A loop phenylalanine, flanked by aliphatic side chains, was the lone aromatic residue of the binding site on this target, a DUF2922 domain-containing protein from Bacillales.

Target sequence: MAKTLQLNFTTSAGKNVMLTVDEPREDMTPAEVEAAMQQIIASGVFGVEGAFLAASKGARIVERNVTDLEIR

Starting antibody Fv: VH: QVQLQQSGPRLVRPSQTLSLTCAISGDSISSSFSIWSWIRQSPSRGLEWLGRTAYFNRWRNEYAVSVKSRITVNPDTSRNQFTLQLNSVTPEDTALYYCARSPIFIGAAERAYWGQGTLVTVSS VL: QSALTQPASVSGSPGQSITISCTGTSSDIGYNNFVTWYQQHPDKAPKVLLYYVSQRASGVSSRFSGSKSGNTASLTISGLQAEDQADYHCSSINSKGLLVFGGGTKLTVL

Every structure and outcome here was computed, with nothing measured at the bench. Binder residues carry H: (heavy) or L: (light) and are numbered sequentially along each chain; unprefixed residues belong to the target. Each variant was compared with the reference, the best design up to that point.

The H:I106→L variant underperformed the reference in predicted binding. The isoleucine, in CDR-H3, had nestled against V21, M28 and A36. The leucine variant could not be placed reliably, so contacts did not explain the loss.

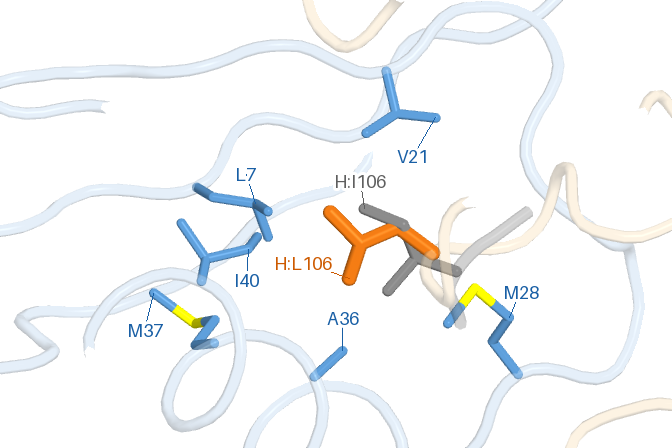
H:I106→L near V21, M28 and A36, with the old side chain gray, the new one orange and target residues blue. Each close-up shows one of several predicted models, with close polar atoms joined by dashes; a bond that most other predictions lack is treated as absent in the text.

Compared with the reference, the binder carrying H:R52→Q showed a large loss of predicted affinity. This CDR-H2 arginine had hydrogen-bonded to the S43 backbone. The shorter glutamine may have lacked the reach, though no dependable pose emerged.

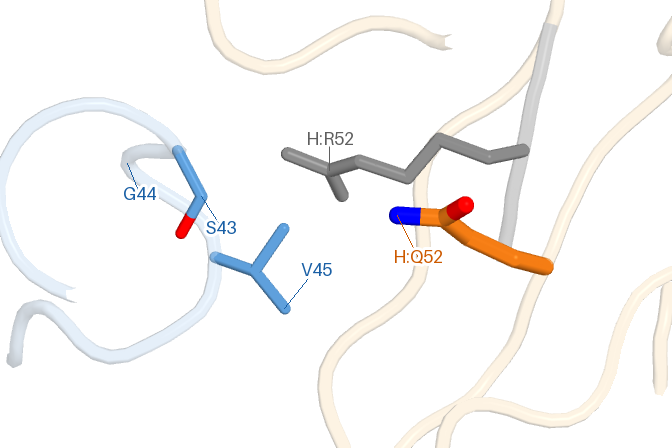
H:R52→Q beside S43, G44 and V45.

Introducing H:R52→W + H:P103→T + H:F105→A sharply decreased modelled affinity. The arginine had bonded to S43, and both CDR-H3 residues had bonded to Q39 through their backbones. The new pose was uncertain, and no single replacement could be blamed.

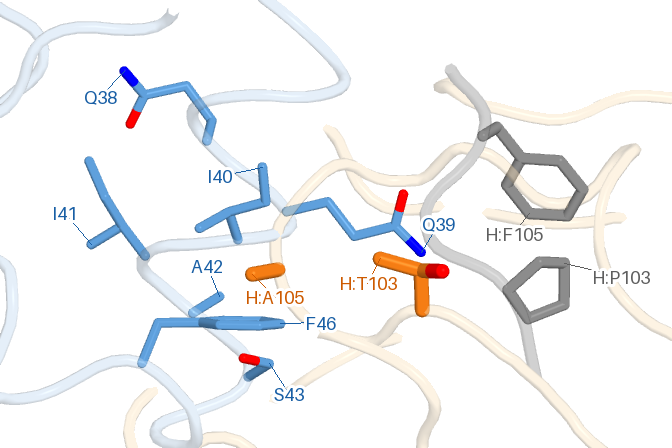
H:P103→T + H:F105→A overlaid on the reference pose near Q39, I40 and F46.

The L:I93→L variant showed better predicted binding and became the reference. Both isomers rested on A42 from CDR-L3, so the gain may have reflected a subtler fit of leucine's branching against the helix.

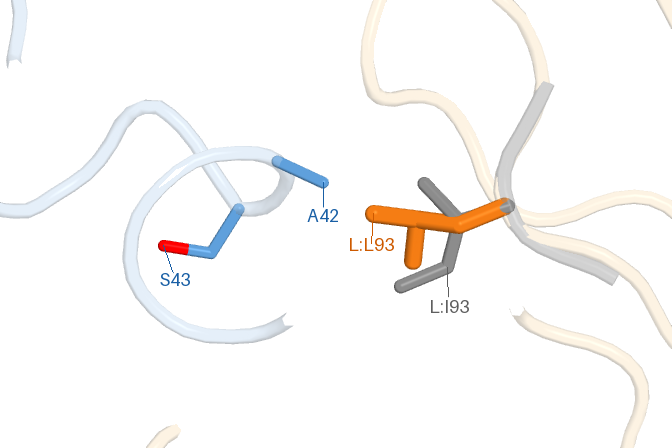
L:I93→L beside A42 and S43.

Here H:F56→H + H:R60→G + L:N33→G greatly lowered computed binding. Histidine kept L19 and F46 but lost V48, while glycine gave up the arginine's hydrogen bonds to the V45 and G47 backbone. Position L:33 had no lasting contact either way. A looser grip on the target loop probably outweighed packing gained elsewhere.

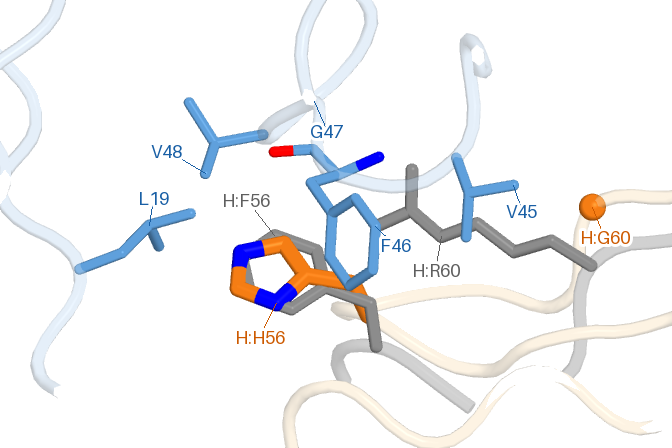
H:F56→H + H:R60→G by L19 and the loop from V45 to V48.

The H:R52→W + H:F56→Y + H:I104→N + H:I106→V variant was predicted to bind far less tightly than the reference. H:I104 had lain against Q39, I40 and F46, a largely nonpolar patch that may have suited asparagine poorly. The S43-bonding arginine was also gone, but without a trustworthy pose the cause stayed open.

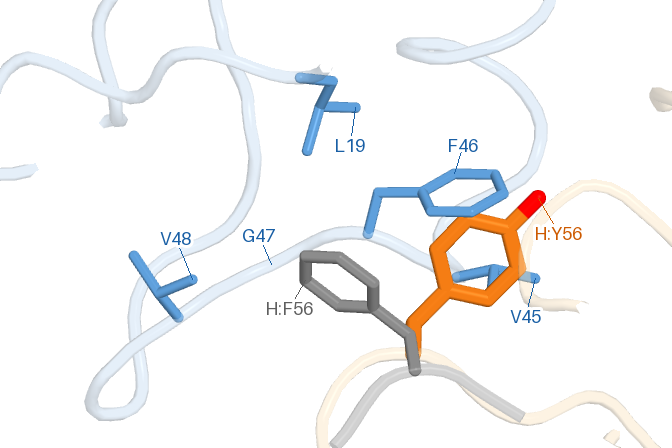
H:F56→Y overlaid on the reference pose near L19, F46 and V48.

In modelled binding, H:I35→V + H:F56→Y + H:I104→G + L:F34→Y fell far short of the reference. H:I35 had only grazed the target, whereas the others had packed around F46 or Q39. Glycine left no side chain to cover I40 and F46, a plausible cost, although the pose was unresolved.

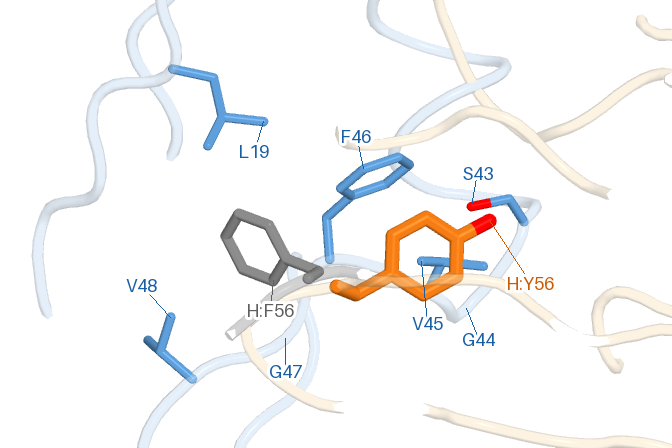
H:F56→Y superimposed on the reference pose beside L19, V45, F46 and V48.

Relative to the reference, the binder carrying H:F56→H + H:F105→P + L:F34→L gained predicted affinity, and all three replacements were kept. Proline settled onto A36, which phenylalanine had merely brushed, and may have stiffened CDR-H3. Histidine retained only F46, and leucine held Q38 and Q39 but released A42. Credit could not be divided, but the tolerance of histidine here pointed toward H:R60→G in the earlier loss.

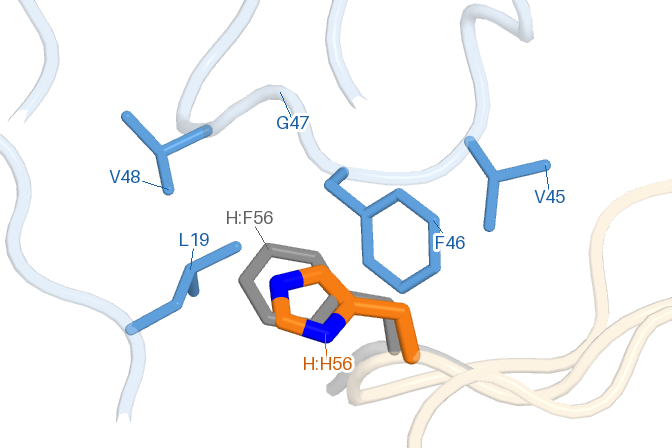
H:F56→H near L19, F46 and V48.

Introducing H:S32→K + H:F33→L + H:S102→E + H:I106→L increased computed affinity, giving a new reference. In CDR-H1, lysine hydrogen-bonded to T20 and formed a salt bridge with D22, where serine had made no stable contact. H:L33 kept L19, I40 and F46 while letting go of T20 and V21, and H:102 remained unengaged. H:L106 traded L7 for V33 and bonded backbone to backbone with R25. Since that leucine had scored worse alone, either its surroundings mattered or its companions paid for it.

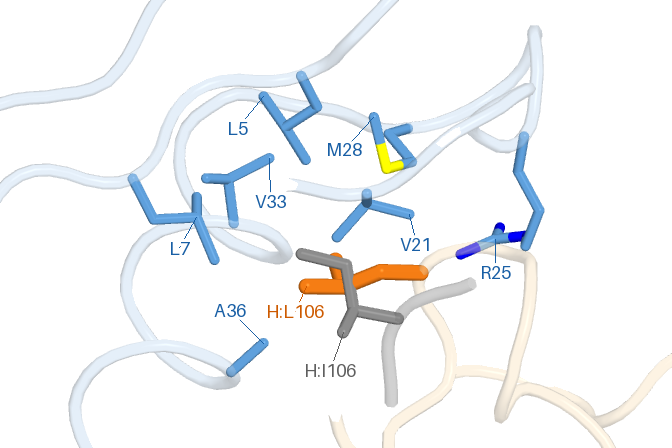
H:I106→L among L5, V21, R25, M28, V33 and A36.

Here H:L33→Q + L:L34→Y + L:Y52→K lowered predicted binding steeply. The pose shifted, glutamine lost I40, and the new tyrosine only skimmed Q39, where leucine had packed on A35 and Q39. L:Y52 had covered A35 and A36 and hydrogen-bonded to Q39; lysine instead put a positive charge near R25. Lost packing and repulsion probably both contributed.

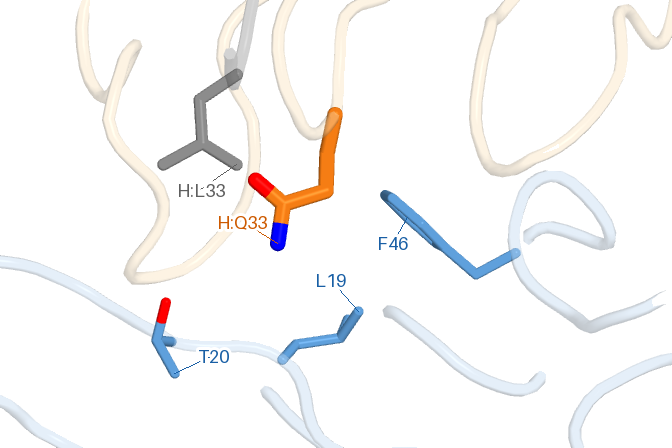
H:L33→Q near L19, T20 and F46, with the reference overlaid on the variant's pose.

The H:L106→I + H:G107→A + L:Q55→P variant was expected to bind about as tightly as the reference, which stayed in place. Isoleucine lost V33 but preserved the R25 bond, alanine touched as lightly as glycine, and proline met E32 as glutamine had. New contacts elsewhere, with E23 and Q39, brought no net benefit.

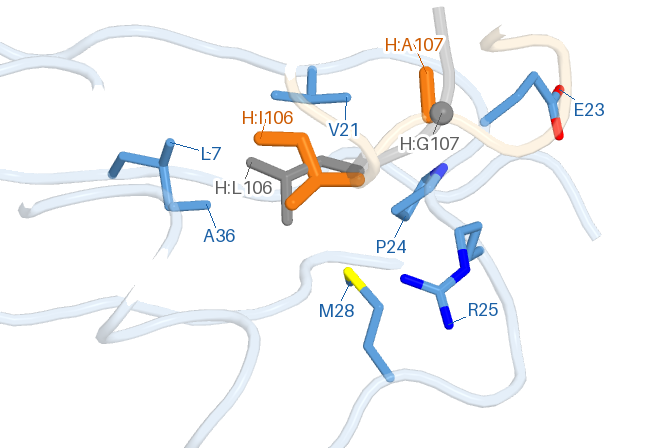
H:L106→I + H:G107→A near V21, E23, R25 and M28.

The H:L33→D + H:E110→A + L:Y52→T variant greatly underperformed the reference in predicted binding. Aspartate abandoned L19, I40 and F46, presumably because a charge is costly to bury there. Threonine kept only A35 of the tyrosine's partners, and H:L106 lost its R25 bond. Position H:110 had no persistent contact before or after.

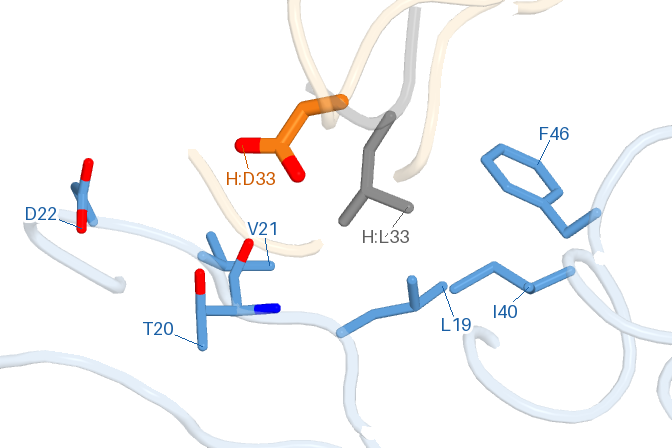
H:L33→D near L19, T20, V21, I40 and F46.

Against the reference, the binder carrying H:I104→T + L:L93→E + L:G97→R showed a large loss of modelled affinity. Threonine withdrew from I40 and F46, and CDR-H2 lost hydrogen bonds to G47. Glutamate kept leucine's partners and bonded to Q39, while arginine newly reached G44 and F52. These additions apparently could not make up for the losses around F46.

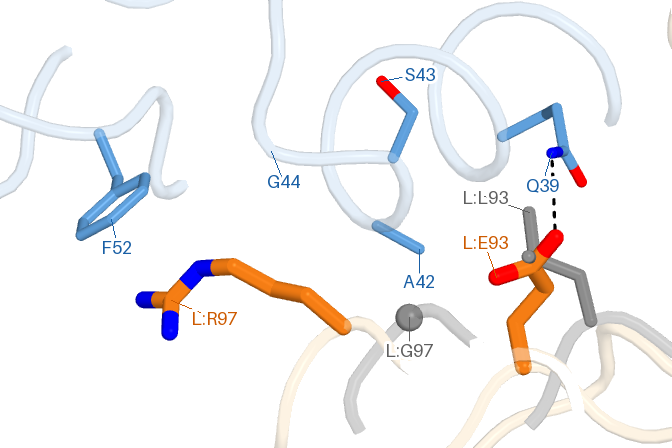
L:L93→E + L:G97→R beside Q39, A42, G44 and F52.

Introducing H:K32→S + H:R52→I + L:L93→N decreased predicted affinity. Serine surrendered the bonds to T20 and D22, isoleucine kept V45 but lost the S43 hydrogen bond, and asparagine left Q39 and A42. Any of these could have contributed.

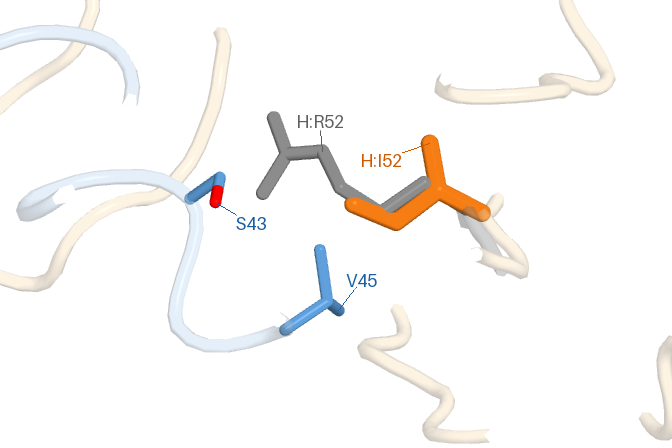
H:R52→I beside S43 and V45.

The H:H56→F + H:L106→I + L:L34→F + L:Q55→E variant showed much poorer computed binding. H:F56 spread onto V17 and V48 but lacked histidine's bond to G47. Isoleucine lost the R25 bond, L:F34 exchanged A35 for Q38 and A42, and glutamate placed a negative charge beside E32, where glutamine had packed. Broader packing seemingly did not offset the repulsion and lost hydrogen bonds.

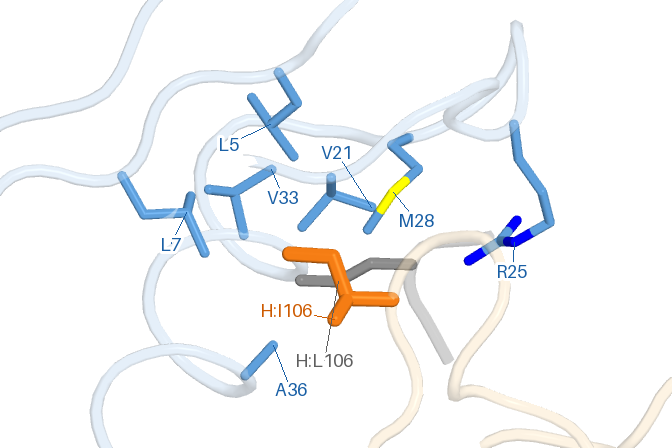
H:L106→I among L5, L7, R25, M28 and A36.

The best design overall combined H:S32→K + H:F33→L + H:F56→H + H:S102→E + H:F105→P + H:I106→L + L:F34→L + L:I93→L. It was predicted to bind far better than the starting Fv, with a confidently modelled interface.

Final sequence: VH: QVQLQQSGPRLVRPSQTLSLTCAISGDSISSKLSIWSWIRQSPSRGLEWLGRTAYHNRWRNEYAVSVKSRITVNPDTSRNQFTLQLNSVTPEDTALYYCAREPIPLGAAERAYWGQGTLVTVSS VL: QSALTQPASVSGSPGQSITISCTGTSSDIGYNNLVTWYQQHPDKAPKVLLYYVSQRASGVSSRFSGSKSGNTASLTISGLQAEDQADYHCSSLNSKGLLVFGGGTKLTVL

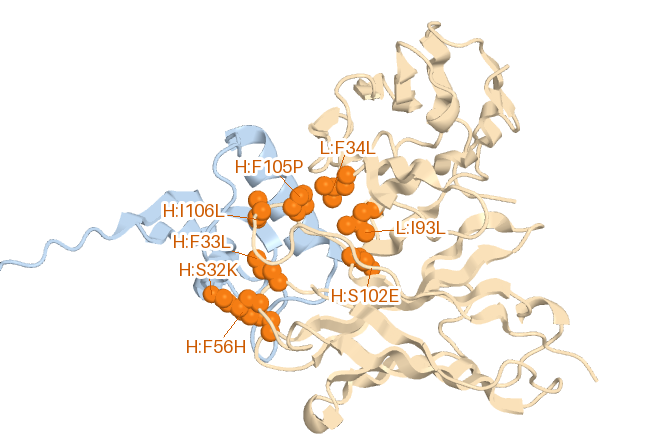
The final complex, with the target pale blue, the binder pale orange and side chains differing from the start as orange spheres.

The predictions favored hydrophobic side chains at the center of the site: leucine at H:33 and isoleucine at H:104 over I40 and F46, and leucine or isoleucine, depending on context, at H:106 against V21, M28 and A36. Along the helix, they favored tyrosine at L:52 and leucine at L:93, with leucine at L:34 and proline at H:105 supported only as part of a combination.

Around that center, the preferred design offered hydrogen bonds: arginines at H:52 and H:60 and histidine at H:56 for the loop backbone from S43 to V48, and lysine at H:32 for T20 and D22. The predictions disfavored variants that removed those arginines, put polar or tiny residues at H:33 or H:104, or set like charges beside R25 or E32, though most of these lessons came from replacements made together.